The target is a YpoC-like domain-containing protein from Alkalibacillus, and the sequence used may be a single domain of it. Its site is largely helical, with nonpolar patches set among many charged side chains.

Target sequence: MNVEEIESKFSSWEEISTHVEELAESRQFKETKSYVLTYLEELKQIILLCNQLNPSDVSEDYFDQLQYAPINVGERLQFIETRCHHRHGYIQLNEMYKEMKKKYAIAKLKHQAK

The binder is a 92-residue minibinder that meets this site with two helices and the acidic loop between them.

Starting sequence: NSSSSEEKELKEIMLEFFNDFIDSYGALKLRVMKLFAEEDDDDDDDDDDEKFEEFIRRLDRIWDKVTEEIKEILKELLEEIIEREEEKKKRR

Computed backbone of the complex, before any changes:
Amino acid sequence: MNVEEIESKFSSWEEISTHVEELAESRQFKETKSYVLTYLEELKQIILLCNQLNPSDVSEDYFDQLQYAPINVGERLQFIETRCHHRHGYIQLNEMYKEMKKKYAIAKLKHQAK
Amino acid sequence: NSSSSEEKELKEIMLEFFNDFIDSYGALKLRVMKLFAEEDDDDDDDDDDEKFEEFIRRLDRIWDKVTEEIKEILKELLEEIIEREEEKKKRR
């Protein structure tokens, strides 16, 4: 499990998330959509990395089968994609990042016990 | 042997509990967000959205504190297991 890459991606979101929230609240739809879609892809990569998978050929339907993922991940990814310009898309994305960080903590603890 | 197996099982139970706790809260948030998004297409004032979002935000802060405490307990348990394994080595 590539700890440095995963933690860098979490940090990147945490640094920008307040700015994205401000864009969404001020109805900057084009910018909001751009950030939300970009960081949605980063979140997918975090999920795959936590499950020791390469990101190249995994469909969104596959995410619901992963051990370390936010609950209902497939449904939530679709929710974000359909609302990526909206405050609701940002809020769901941010919640998934928070939940995934806790799932990552579980994965780290399991690897440390080995 | 059986002591080491029991300690490993306890750790797995605690990690599963932590995972289920995370999932239960995540499921609640998803249901609230979906209900809210589908019910209000028309003339929704942002005031109602803001009240639900603030409620979720406050729950997140409490839940983050609780999950951090659970994480620290699990780390302490792991350290205790390691210490017990070192004591078994010294008794040889």

At one end of the site lie the target's Ala105, Ile106 and Leu109, and at the other its Phe79 and Ile91. Between them runs a charged belt of Glu95, Lys98, Glu99, Lys102 and Lys103. All structures and binding effects described here are computed, and none was measured. Each step applies one or more edits to the baseline, the best binder so far.

The first edit, Lys71→Phe, replaces a lysine on the binder's second helix that only grazes the target's Ala105 and Leu109. It is predicted to stabilize the complex and enters the baseline. The ring rests against both residues, probably covering this nonpolar patch better than a flexible, charged chain can. Nearby, binder Asp64 gains a salt bridge to target Lys98, while binder Trp63 loses touch with target Lys102.

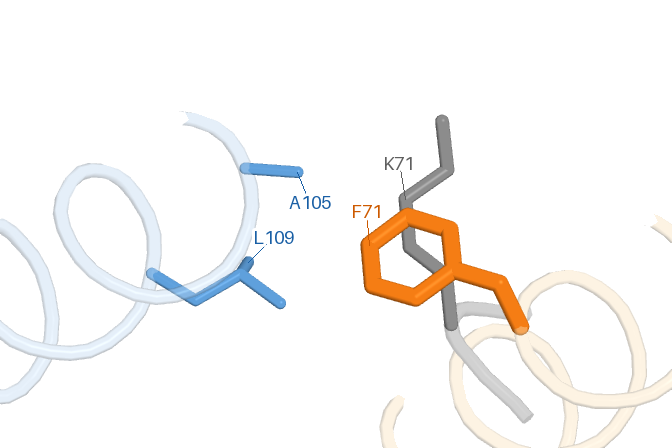
Lys71→Phe beside target Ala105 and Leu109, with the old side chain in gray, the new one in orange and target residues in blue. Here and below, any dashes link polar atoms that lie close in one sampled model; some don't hold up in repeat predictions, and the text doesn't count them.

Phe18→Tyr adds a hydroxyl to a first-helix ring that lies against target Lys102 and Ile106. Predicted binding is about the same, so Phe18 stays. Tyrosine keeps the Ile106 contact but not the one with Lys102, and its hydroxyl finds no evident partner on the target.

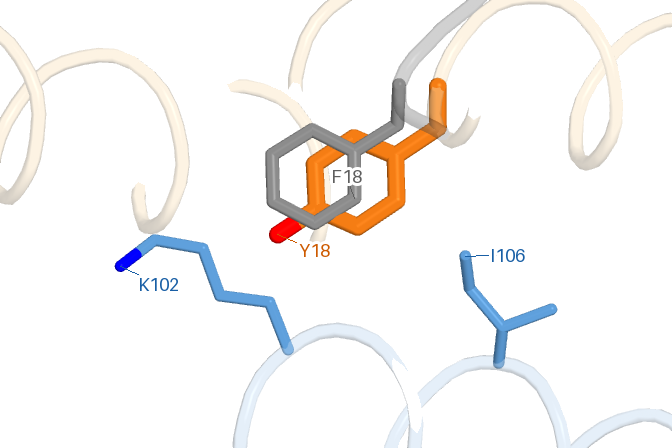
Phe18→Tyr with target Lys102 and Ile106.

On the second helix, Asp64→Asn neutralizes the residue paired with target Lys98. The edit is expected to hurt and is set aside. Asparagine hydrogen-bonds to target Lys102 instead. Because the two side chains are nearly the same size, the loss probably reflects the value of a negative charge beside these lysines.

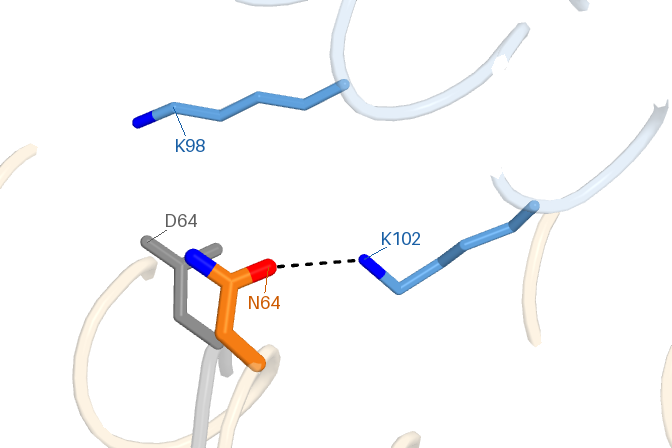
Asp64→Asn with target Lys98 and Lys102.

Ile22→Tyr alters a first-helix residue nestled against target Glu99, Lys102 and Lys103. By the model, this design is far less likely to bind, and the baseline keeps isoleucine. No reliable bound arrangement emerges, so there are no new contacts to interpret. One possibility is that the ring is too large for the space.

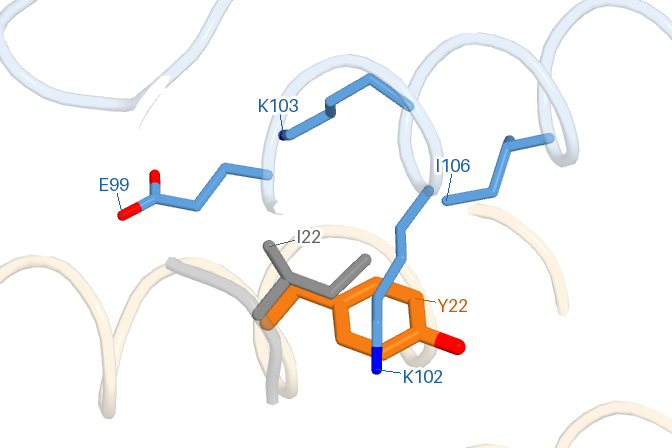
Ile22→Tyr with target Glu99, Lys102, Lys103 and Ile106.

Farther along that helix, Lys29→His removes a lysine that forms salt bridges with target Glu95 and Glu99 but also sits near the positive charge of target Arg76. The edit is expected to help and is carried forward. Histidine fits against target Gln92 and Glu95, and binder Tyr25 now reaches Glu95 too. Closer packing and relief from repulsion may together outweigh the lost salt bridges.

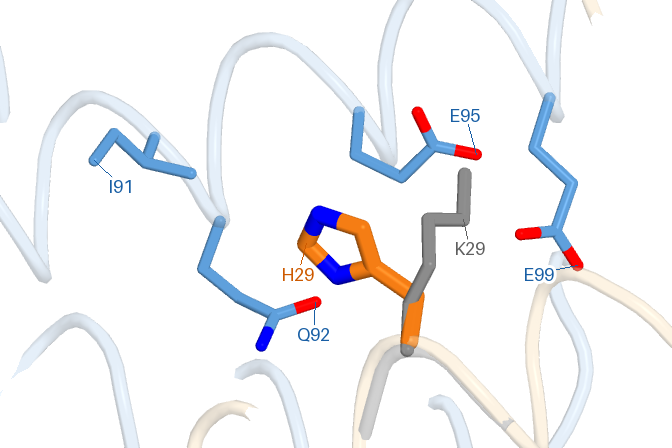
Lys29→His with target Ile91, Gln92, Glu95 and Glu99.

Tyr25→Thr shortens the first-helix residue that now leans on target Glu95. This is predicted to destabilize the complex, and tyrosine remains. Threonine makes no lasting contact with the target, and the salt bridge from binder Asp60 to target Lys98 also disappears. The smaller side chain seems unable to span the gap.

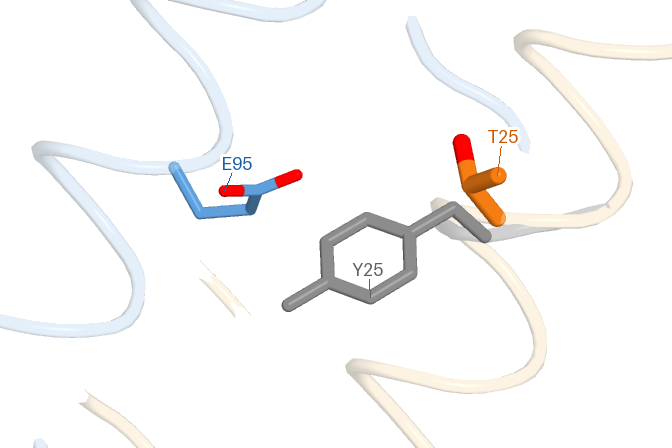
Tyr25→Thr with target Glu95.

The next step, Met33→Leu, changes a first-helix residue lodged among target Phe79, His88 and Ile91. Modelled binding hardly moves, and the baseline keeps methionine. Leucine touches the same residues and adds target Gln92, suggesting that either nonpolar chain can serve this patch.

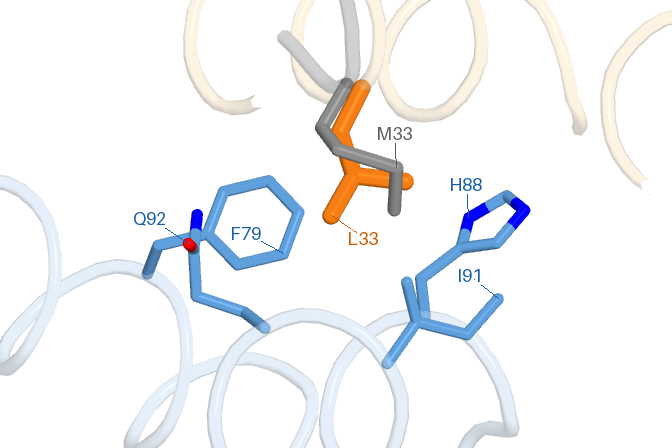
Met33→Leu with target Phe79, His88, Ile91 and Gln92.

Asn19→Asp/Ile22→Val/His29→Asn/Ile81→Leu spans both helices. On the first, Asn19 hydrogen-bonds to target Lys103, Ile22 contacts target Lys102 and Lys103, and His29 meets target Gln92 and Glu95; Ile81, on the second, has no regular target partner. Together the edits are expected to hurt, and the set is dropped. Asp19 forms a salt bridge with Lys103 and touches target Ile106, Val22 lies against target Glu99 and Lys102, Asn29 hydrogen-bonds to Gln92 while retaining Glu95, and Leu81 stays out of contact. These reasonable-looking interactions do not explain the loss, and no single edit can be blamed.

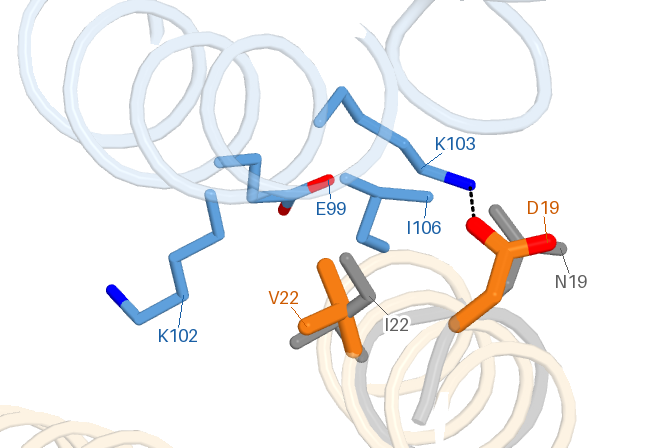
Ile22→Val and Asn19→Asp with target Glu99, Lys102, Lys103 and Ile106.

Glu68→Asp shortens a second-helix acid that has no consistent contact with the target. The prediction is essentially unchanged, and so the baseline stands. Aspartate merely brushes target Lys102, apparently too lightly to matter.

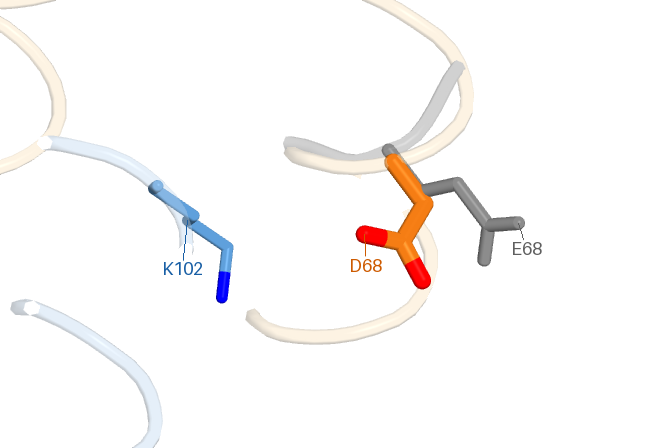
Glu68→Asp with target Lys102.

In the binder's loop, Asp42→Glu lengthens another acid without a settled target partner. It is expected neither to help nor to hurt and is not adopted. Glutamate likewise finds no partner, and the charge is conserved, which probably accounts for the indifference.

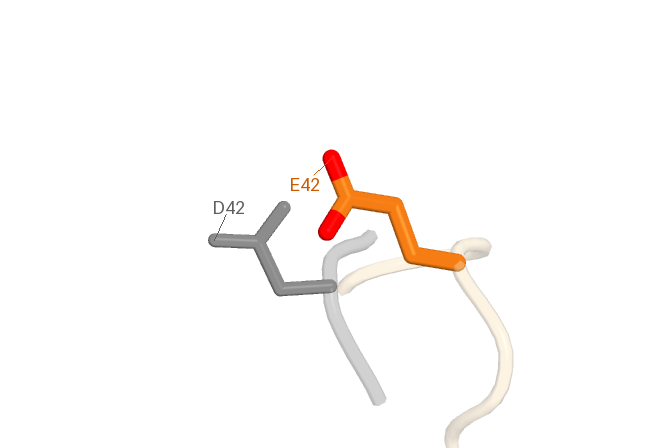
Asp42→Glu, with no target residue near enough to be drawn.

Gly26→Ala adds a methyl group where the first helix skims target Ile71, Arg76 and Glu99. By the model, binding is about as likely as before, and glycine stays. Alanine makes the same faint contacts, while binder Tyr25 parts from target Glu95 and binder His29 from target Gln92. Those losses may offset alanine's usual advantage in a helix.

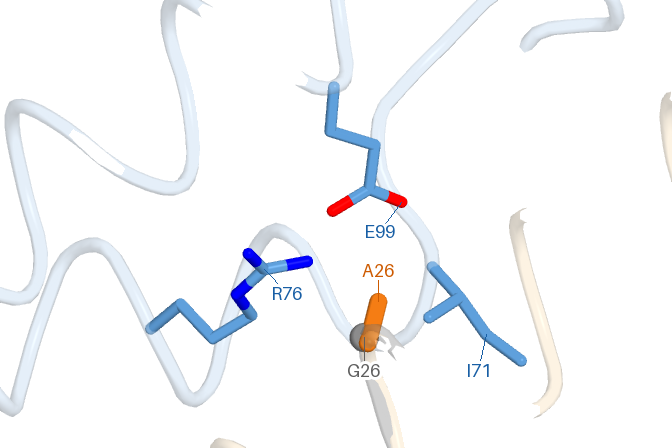
Gly26→Ala with target Ile71, Arg76 and Glu99.

Glu53→Gln neutralizes a second-helix residue that rests on target Arg87 and Ile91, forming a salt bridge with the arginine while lying near the like-charged target Glu25. The predicted effect is negligible, and the edit is left out. Glutamine preserves the packing but loses both the attraction and the repulsion, which may roughly cancel.

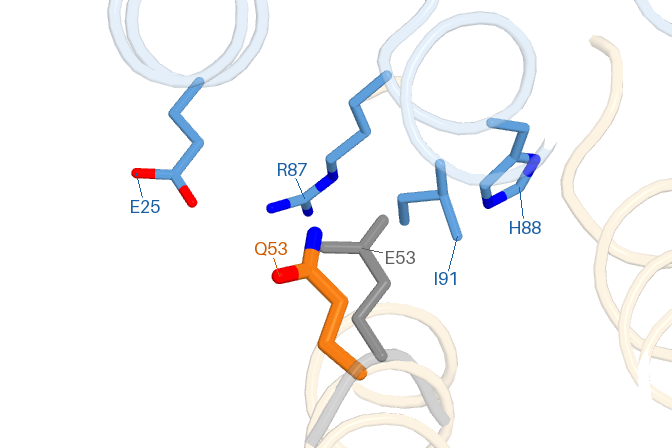
Glu53→Gln with target Glu25, Arg87, His88 and Ile91.

Leu15→Phe/Tyr25→Ile/Ile56→Leu/Phe71→Asp again involves both helices. On the first, Leu15 lies against target Ile106, Leu109 and Lys110, and Tyr25 against target Glu95. On the second, Ile56 just reaches target Ile91, and Phe71 covers target Ala105 and Leu109. The combination is predicted to destabilize the complex greatly and is discarded. Phe15 and Leu56 keep their predecessors' contacts, but Ile25 loses Glu95, and Asp71 leaves the nonpolar patch for a salt bridge with target Lys102. Earlier single edits make positions 25 and 71 the likely culprits, though this step cannot apportion the damage.

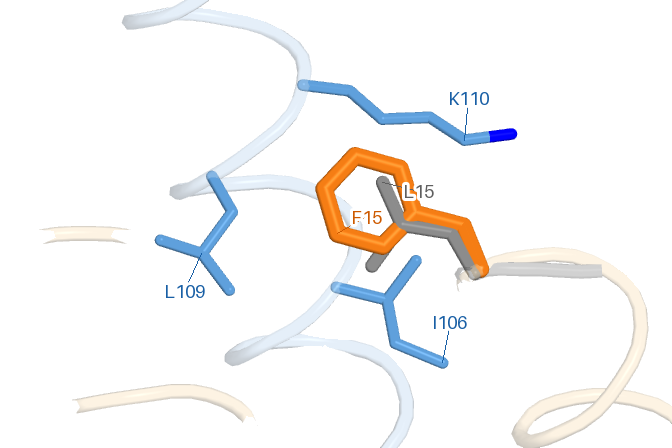
Leu15→Phe with target Ile106, Leu109 and Lys110.

Ile22→Pro returns to the first-helix position beside target Lys102 and Lys103. It is expected to hurt severely, and the baseline is retained. Proline holds on to Lys102 alone, and contacts shift as far away as binder Ala37, which loses target Arg83. Lacking a backbone amide hydrogen, proline probably distorts the helix.

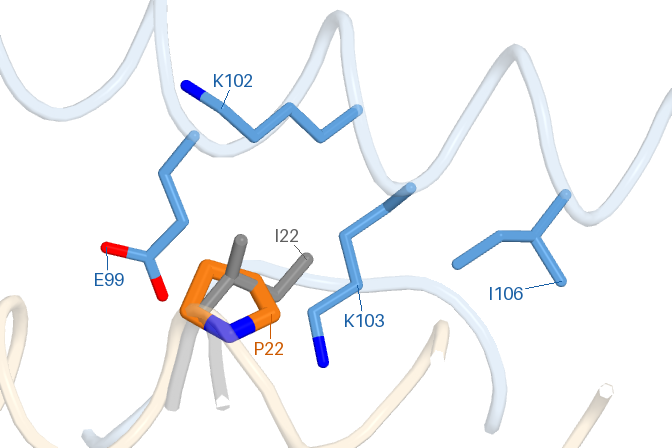
Ile22→Pro with target Glu99, Lys102, Lys103 and Ile106.

Ile22→Val/Leu30→Phe/Glu53→Val/Glu69→Lys changes that same isoleucine along with first-helix Leu30, which touches target Asn72, Glu75 and Arg76. On the second helix, Glu53 sits by target Arg87, Ile91 and Glu25, and Glu69 has no regular target contact. This design is more likely to bind, by the model, and becomes the baseline.

Val22 meets target Glu99 and Lys102, and Phe30 keeps leucine's contacts while adding target Phe79. Val53 retains its packing without the repulsion from Glu25, although binder Glu50 inherits both that repulsion and the Arg87 salt bridge. Lys69 remains out of contact. The meeting of aromatic rings is a plausible source of the gain, but none of these edits is tested alone.

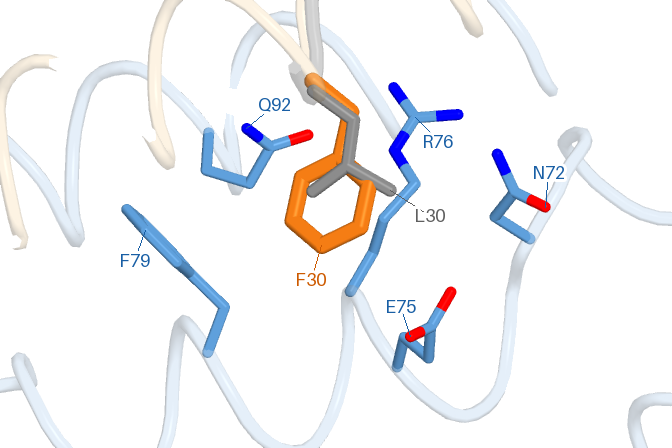
Leu30→Phe with target Asn72, Glu75, Arg76, Phe79 and Gln92.

Val22→Asp/Asp23→Tyr/His29→Gln/Thr67→Asp reworks the surface facing the charged belt. Val22 contacts target Glu99 and Lys102, while its neighbor Asp23 touches target Ile71 and pairs with target Lys103, close to Glu99. His29 rests on target Glu95, and second-helix Thr67 on Lys102. A large destabilization is predicted, so none is kept. Asp22 and Asp67 both form salt bridges with Lys102, Tyr23 retains only Ile71, and Gln29 adds a hydrogen bond to target Gln92. Binder Phe71 also slips off target Leu109. Placing a charge in the close-packed position 22 and losing the Lys103 pairing may both contribute, but their effects cannot be separated.

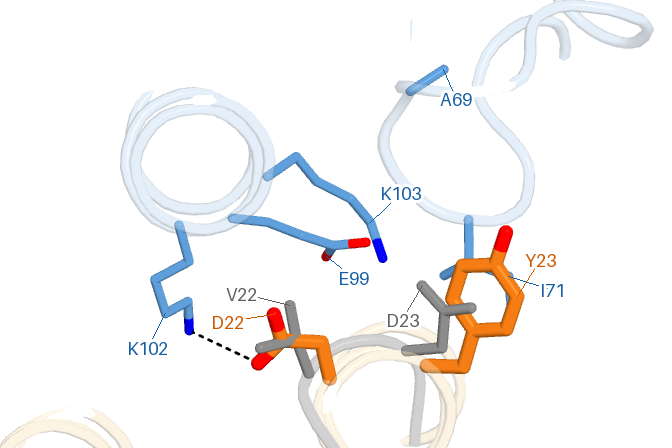
Asp23→Tyr and Val22→Asp with target Ala69, Ile71, Glu99, Lys102 and Lys103.

Ala27→Asn enlarges a first-helix residue in glancing contact with the target's loop residues Ile71 and Asn72. Predicted binding stays level, and alanine is retained. Asparagine settles against Ile71 and hydrogen-bonds to Asn72, perhaps gaining only enough to repay the loss of its bonds to water.

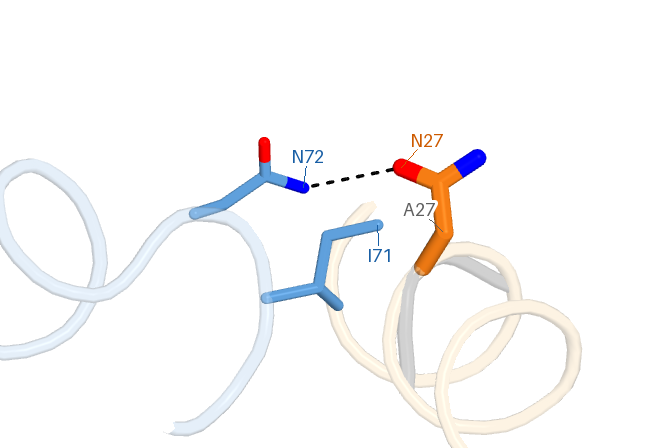
Ala27→Asn with target Ile71 and Asn72.

The best design overall carries Ile22→Val/Lys29→His/Leu30→Phe/Glu53→Val/Glu69→Lys/Lys71→Phe. By the model, it is far more likely to bind than the starting design, and its interface is predicted with confidence.

Final sequence: NSSSSEEKELKEIMLEFFNDFVDSYGALHFRVMKLFAEEDDDDDDDDDDEKFVEFIRRLDRIWDKVTEKIFEILKELLEEIIEREEEKKKRR

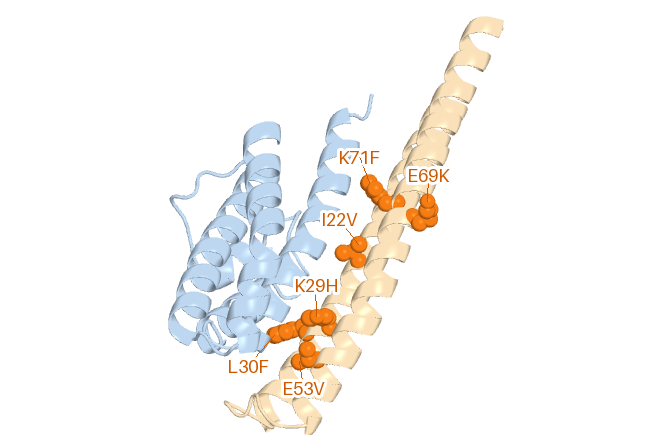
The final complex, with the target in pale blue, the binder in pale orange and side chains that differ from the start as orange spheres.

Against this target, the predictions favor a binder that covers both nonpolar ends of the site. At one end, binder Phe71 lies over target Ala105 and Leu109, accompanied by Leu15 and an aromatic ring at position 18. At the other, methionine or leucine at binder position 33 meets target Phe79 and Ile91, flanked by Phe30 and Val53, whose support comes only from a combined step. Across the charged belt, the favored binder residues are His29 and Tyr25 against target Glu95, an acid at position 64 near target Lys98, and a compact, branched nonpolar side chain at position 22. Binder Asn19 and Asp23 supply polar partners for target Lys103, though neither is tested alone.

The predictions argue against tyrosine or proline at binder position 22, shortening Tyr25 and neutralizing Asp64, and less directly against acids at positions 22 and 71. Conservative edits at the margins bring little, and an added salt bridge or hydrogen bond does not by itself ensure better predicted binding.